# Nanobody design against a BLUF domain protein

The target is a BLUF domain-containing protein from Alphaproteobacteria, possibly a single domain of it. BLUF domains are flavin-based blue-light sensors. The site spans strand edges, adjoining loops and part of a helix. All structures and binding outcomes here are computer predictions, and none has been measured.

Target: MKSLTYISHAALDLTAEQLEEIHRTARDLNAIDGITGLLVFNGTRFLQVIEGSETAVNDLVARLRRDTRHSGVEIRDERTIQERSFPDWSMELVQVEGTYLDARSAIDERIPADVDPQIRDCVHRMTESISGVVRV

Starting nanobody: QVQLVESGGGLVQAGGSLRLSCAASGFTFLPKDMYWYRQAPGKEREWVAAINLDSSKTEYADSVKGRFTISRDNAKNTVYLQMNSLKPEDTAVYYCYVFDGDDYWGQGTQVTVSA

Folding the sequences together gives this model.
Amino acid sequence: MKSLTYISHAALDLTAEQLEEIHRTARDLNAIDGITGLLVFNGTRFLQVIEGSETAVNDLVARLRRDTRHSGVEIRDERTIQERSFPDWSMELVQVEGTYLDARSAIDERIPADVDPQIRDCVHRMTESISGVVRV
Amino acid sequence: QVQLVESGGGLVQAGGSLRLSCAASGFTFLPKDMYWYRQAPGKEREWVAAINLDSSKTEYADSVKGRFTISRDNAKNTVYLQMNSLKPEDTAVYYCYVFDGDDYWGQGTQVTVSA
Repeated sequence: MKSLTYISHAALDLTAEQLEEIHRTARDLNAIDGITGLLVFNGTRFLQVIEGSETAVNDLVARLRRDTRHSGVEIRDERTIQERSFPDWSMELVQVEGTYLDARSAIDERIPADVDPQIRDCVHRMTESISGVVRV
Repeated sequence: QVQLVESGGGLVQAGGSLRLSCAASGFTFLPKDMYWYRQAPGKEREWVAAINLDSSKTEYADSVKGRFTISRDNAKNTVYLQMNSLKPEDTAVYYCYVFDGDDYWGQGTQVTVSA
């Protein structure tokens, strides 16, 4: 089973209606394709963790790279996993505001407490990356 | 051929200013959205700023809000990044980026901010 994390920039003209459609469509299609994950949006940037079979994840990434509702897709983590971190979510949307610390706290309140520490660390690192905070 | 060429980088002391330019050529039409990214040594590349075609909308990473200003001159097909109140943590290679059915990256310009 594969876990993939990417970041991207939302289209500058993205509307709240488009964001709702993205979330709804992802939940429906991911349930069919056996994909689970987390989508984080901070008003300008996306961070997404995608879990599923290698074929399902690769096909979804190919579609995401062509989606004009965002750009600058950068894969930041890609690993083989034994168990899903988000087994109950076909796609959970977390909208965050403010600084890295506020965003990180909001995400931690939503994700399962028993999520794989490596995946939690990846989510935190990518939250920092989309907030523009440079780590030493 | 599509080409993005950054310039204006250099060495500056903390608190100083620099203005970066990115000249775009080889596109059939003016790029809709234009972006600045940066990458510090040993770090992942990060987004900095974005501007749309008519400059009616700009967006900034939280780390640069209030200090950096993106602008564009469509007659010259050029995007700019005015960087004020520079900090050592702004030290990076700065890249121009365009998405137009595919990803286009410039070669980058080095910005070094000394303490």

Numbering runs sequentially along each chain, without an antibody scheme. Every mutation is in the nanobody and is made on the best design so far.

## The contacts with target Leu12 and Gly72

Round 1 combines Ala50→Gln in CDR2 with Tyr97→His in CDR3. Ala50 rests against target Leu12, while Tyr97 lies on target Gly72 and hydrogen-bonds to its backbone. The pair probably impairs binding and is dropped. The variant has no reliable pose. A longer polar side chain may crowd the leucine, but the two effects cannot be separated.

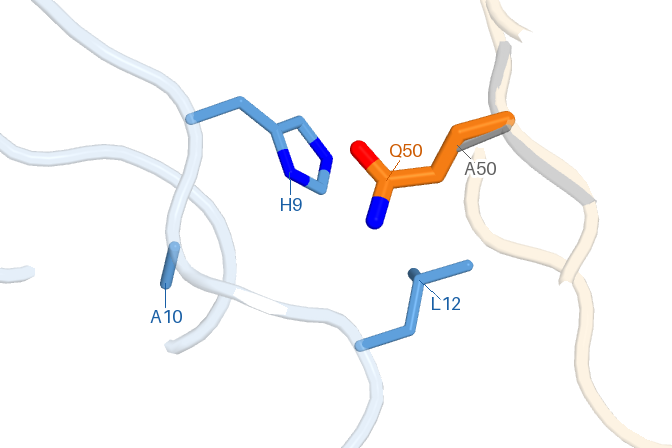
Ala50→Gln is overlaid on the earlier pose near target His9, Ala10 and Leu12, with the old side chain gray, the new one orange and target residues blue. Only one of the repeated predictions is pictured each time, with dashes for its possible hydrogen bonds; a bond that most other predictions lack is treated as absent in the text.

Round 2 makes Lys32→Tyr in CDR1, where the lysine only grazes target Asp13. Against the best design so far, the predicted advantage goes to the variant, and Tyr32 is carried forward. It makes no lasting contact with the target, so the contacts do not explain the gain.

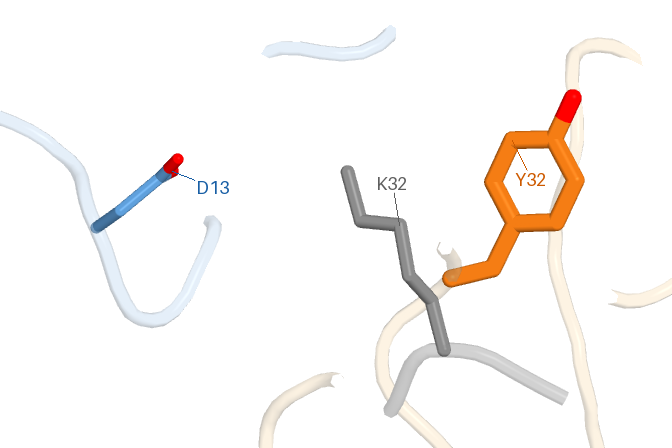
Lys32→Tyr is shown beside target Asp13.

Round 3 tries Asn52→Thr, at another CDR2 residue lying against target Leu12. This probably leaves the nanobody binding much less tightly, and Asn52 stays. No dependable pose emerges. Threonine branches close to the backbone and may fit the leucine less well than asparagine does.

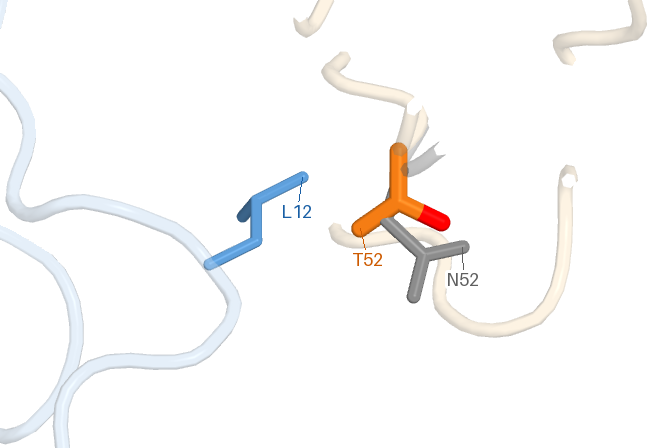
Asn52→Thr is shown beside target Leu12.

Round 4 makes Asp33→Phe in CDR1. The aspartate touches target Leu12 and hydrogen-bonds to its backbone. The mutation is predicted to impair binding greatly and is discarded. Its pose is uncertain, but a phenyl ring cannot supply that bond and needs much more room.

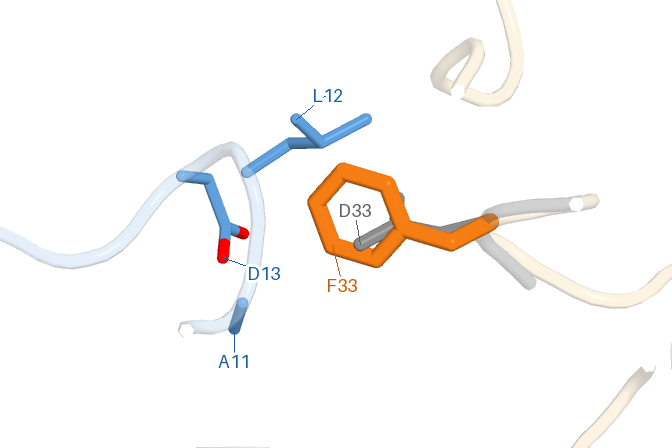
Asp33→Phe is overlaid on the earlier pose near target Ala11, Leu12 and Asp13.

## The surface around target His9 and Leu12

Round 5 reverses a CDR2 charge with Glu59→Arg. The glutamate hydrogen-bonds to target His9 and touches target Leu12 and Thr44. In predicted binding, the best design so far keeps the advantage. Arg59 retains only the Thr44 contact, and nanobody Trp47 loses its contacts with target Thr44 and Arg45. Nanobody Lys65 now reaches target Val134, and nanobody Phe99 reaches target His70, apparently without compensating. The histidine likely prefers a hydrogen-bond acceptor here, which arginine cannot provide.

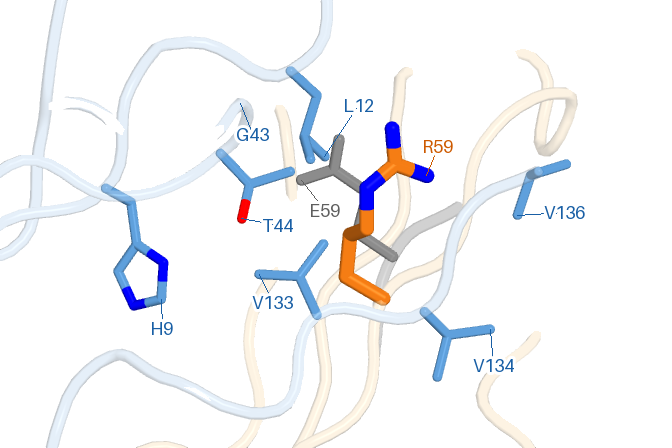
Glu59→Arg is shown with target residues including His9, Leu12 and Thr44.

Round 6 pairs Asn52→Met with Lys57→Tyr in CDR2. Both original residues touch target Leu12, and the lysine also hydrogen-bonds to its backbone. The pair probably leaves binding much weaker and is not kept. The model finds no convincing pose. Reshaping the surface around the leucine could be responsible, though neither mutation is tested alone.

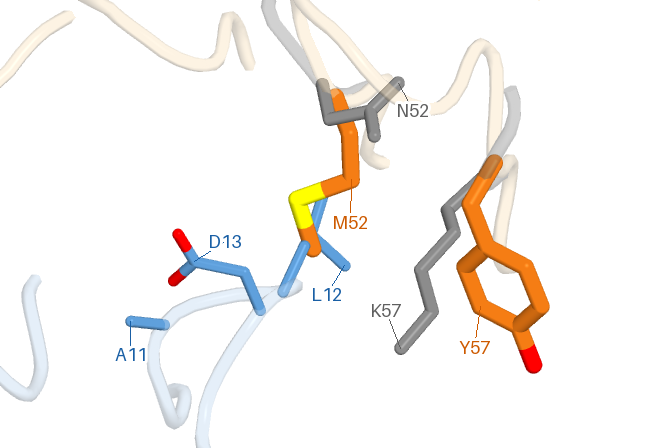
Lys57→Tyr and Asn52→Met are overlaid on the earlier pose near target Ala11, Leu12 and Asp13.

Round 7 tries Asp33→Gln, again replacing the residue that meets target Leu12 and its backbone. It probably impairs binding, so Asp33 remains. The pose is again unreliable. Glutamine can hydrogen-bond but is longer and uncharged, which suggests that polarity alone is insufficient.

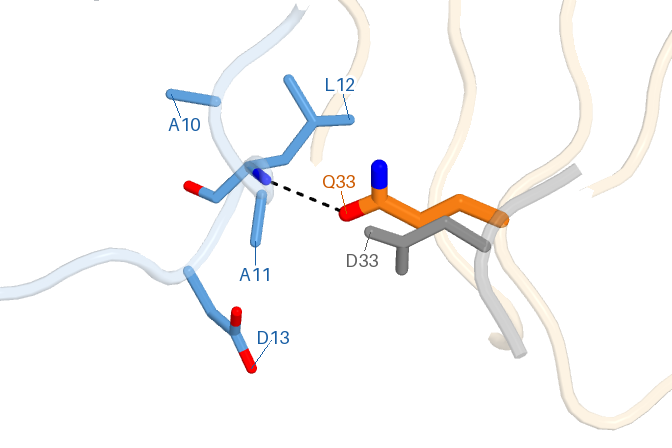
Asp33→Gln is shown with target Ala10, Ala11, Leu12 and Asp13.

Round 8 combines Tyr35→Ala with Glu59→Tyr. Tyr35, in CDR1, lies against target His9 and hydrogen-bonds to target Ser71, while Glu59 bonds to the same histidine and touches target Leu12 and Thr44. The prediction strongly favors the best design so far. The variant cannot be placed with confidence. Changing both partners of the histidine together may be the cause, but their shares are unknown.

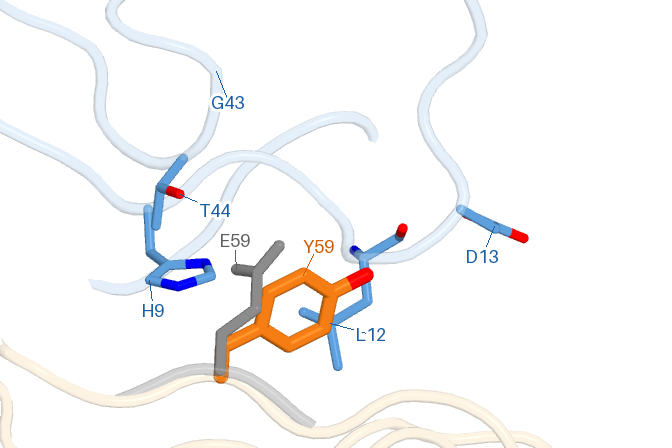
Glu59→Tyr is overlaid on the earlier pose near target His9, Leu12 and Thr44.

## The target's Ser71 and Leu12 loops

Round 9 makes Phe99→Ile in CDR3, where the ring rests on target Thr68 and Ser71. This probably leaves the nanobody binding far less tightly, and Phe99 stays. There is no trustworthy pose. Both residues are hydrophobic, so the ring's flat shape and reach seem to matter.

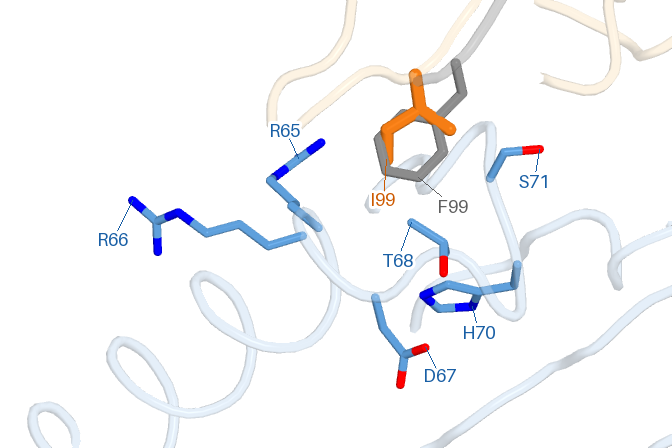
Phe99→Ile is shown with the target stretch from Arg65 to Ser71, including Thr68.

Round 10 tests Asp33→Tyr at the contact with target Leu12 and its backbone. It is predicted to impair binding severely and is set aside. With no settled pose, the likeliest reading is that a hydroxyl on a long ring cannot stand in for a short carboxylate.

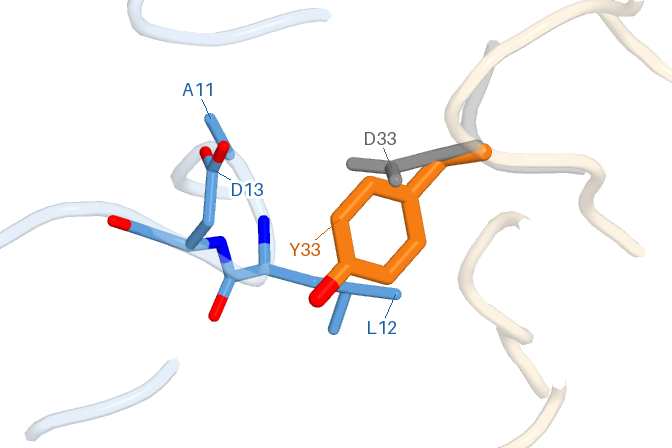
Asp33→Tyr is overlaid on the earlier pose near target Ala11, Leu12 and Asp13.

Round 11 makes Ala50→Tyr, replacing the methyl group next to target Leu12. The best design so far wins the predicted comparison by a wide margin. The variant's placement is uncertain. As with glutamine in round 1, the side chain may be too large for the space beside the leucine.

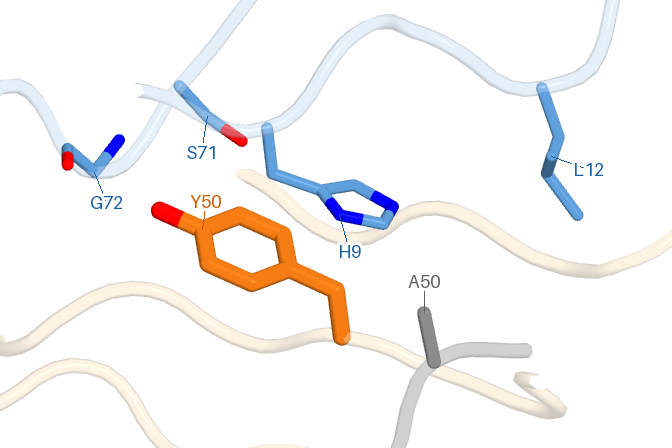
Ala50→Tyr is shown with target His9, Leu12, Ser71 and Gly72.

Round 12 tries Tyr35→Trp, at the residue spanning target His9 and Ser71. Binding probably becomes much weaker, so Tyr35 is retained. No reliable pose results. Tryptophan is wider and lacks the hydroxyl, so the position may need tyrosine's particular shape and chemistry.

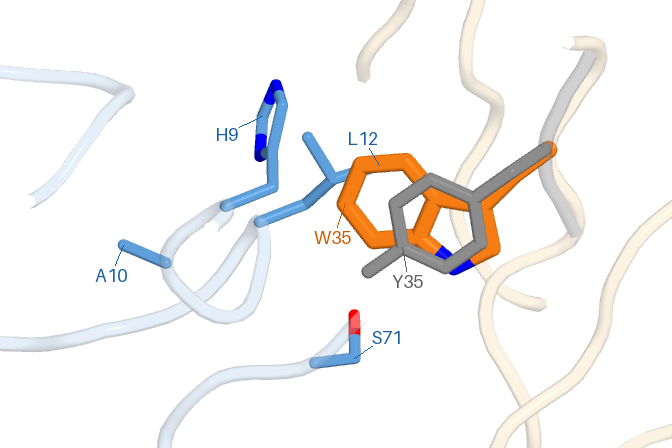
Tyr35→Trp is shown with target His9, Ala10, Leu12 and Ser71.

Round 13 makes Asp33→Gly, removing the side chain that meets target Leu12 and its backbone. It probably impairs binding greatly and is dropped, with no dependable pose. Bulk cannot explain this loss. Together, phenylalanine, glutamine, tyrosine and glycine suggest a need for aspartate's combination of length and charge.

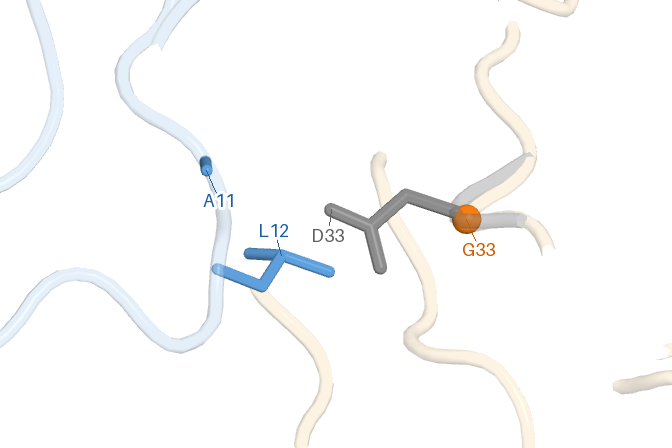
Asp33→Gly is overlaid on the earlier pose near target Ala11 and Leu12.

## The rim at target Gly72 and Asp13

Round 14 combines Tyr97→Gln with Asp102→Glu in CDR3. Tyr97 lies on target Ser71 and Gly72 and bonds to the Gly72 backbone, whereas Asp102 has no persistent target contact. The predicted advantage goes to the variant by a large margin, and both mutations are carried forward.

Gln97 only brushes Ser71 and Gly72, and Glu102 makes no stable contact, but nanobody Asp103 now hydrogen-bonds to the Gly72 backbone. Meanwhile, nanobody Asp33 and Tyr35 lose their hydrogen bonds, and Glu59 leaves target Thr44. Removing the ring may let CDR3 settle differently, though the contacts hardly account for so large a gain and neither mutation can be credited alone.

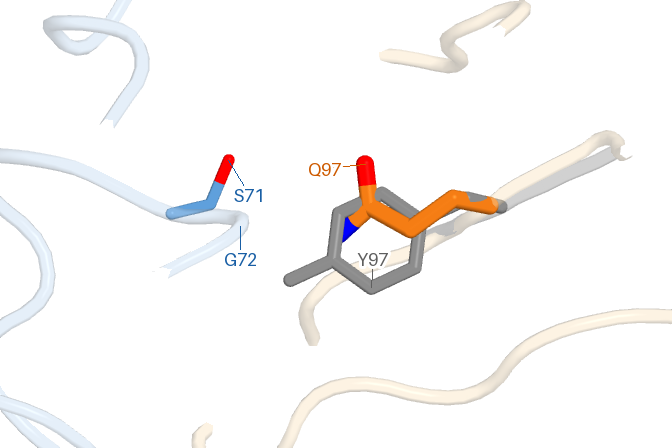
Tyr97→Gln is shown with target Ser71 and Gly72.

Round 15 makes Tyr32→Lys, restoring the starting residue in place of a tyrosine with no lasting target contact. This probably leaves the nanobody binding more tightly, and it is kept. Lys32 now forms a salt bridge with target Asp13, and the hydrogen bonds from nanobody Asp33 to target Leu12 and from Tyr35 to target Ser71 return. Since round 2 favored the opposite swap, the lysine's value seems to depend on the altered CDR3, which may help it reach the aspartate.

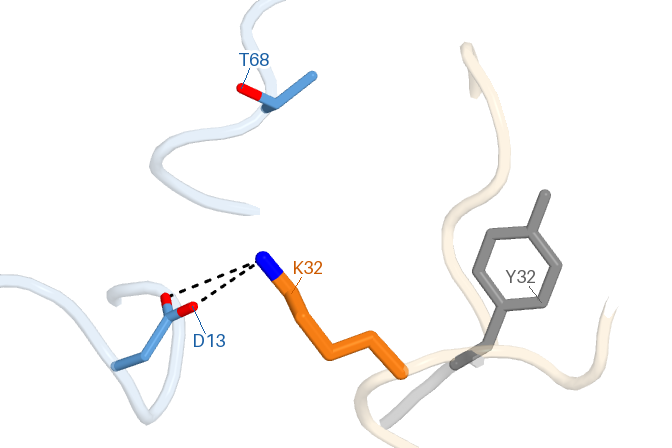
Tyr32→Lys is shown with target Asp13 and Thr68.

## The whole interface

The best design overall comes from round 15 and differs from the start only by Tyr97→Gln and Asp102→Glu. Its modelled interface is confident, and it is predicted to bind far better than the start.

Final nanobody: QVQLVESGGGLVQAGGSLRLSCAASGFTFLPKDMYWYRQAPGKEREWVAAINLDSSKTEYADSVKGRFTISRDNAKNTVYLQMNSLKPEDTAVYYCQVFDGEDYWGQGTQVTVSA

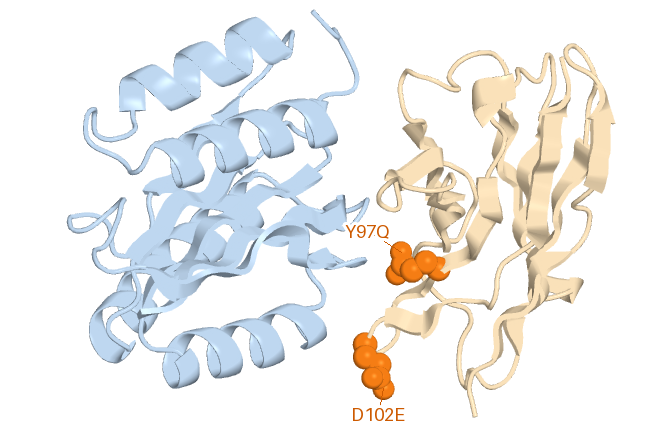
The final complex shows the target in pale blue, the nanobody in pale orange and the side chains that differ from the start as orange spheres.

The predictions favor a close fit around target Leu12, made by nanobody Asp33, a small Ala50, Asn52 and Lys57, with Asp33 and Lys57 bonding to its backbone. At target His9, they favor a tyrosine at nanobody position 35 that also reaches target Ser71, and an acidic residue at 59. Position 99 is best served by a flat ring, here spanning target Arg66 to Thr68 and Ser71.

At the rim, they favor Gln97 with Glu102, a setting in which nanobody Asp103 bonds to the backbone of target Gly72 and Val73, and Lys32 pairs with target Asp13. The framework contacts are untested: nanobody Glu44 and Arg45 form salt bridges with target Arg76 and Glu74 respectively, Trp47 covers target His9, Thr44 and Arg45, and Asp62 touches target Gly132.

The predictions argue against replacing Asp33, adding bulk at 50, threonine at 52, tryptophan at 35, arginine at 59 and isoleucine at 99. They also favor retesting a rim position whenever another loop changes.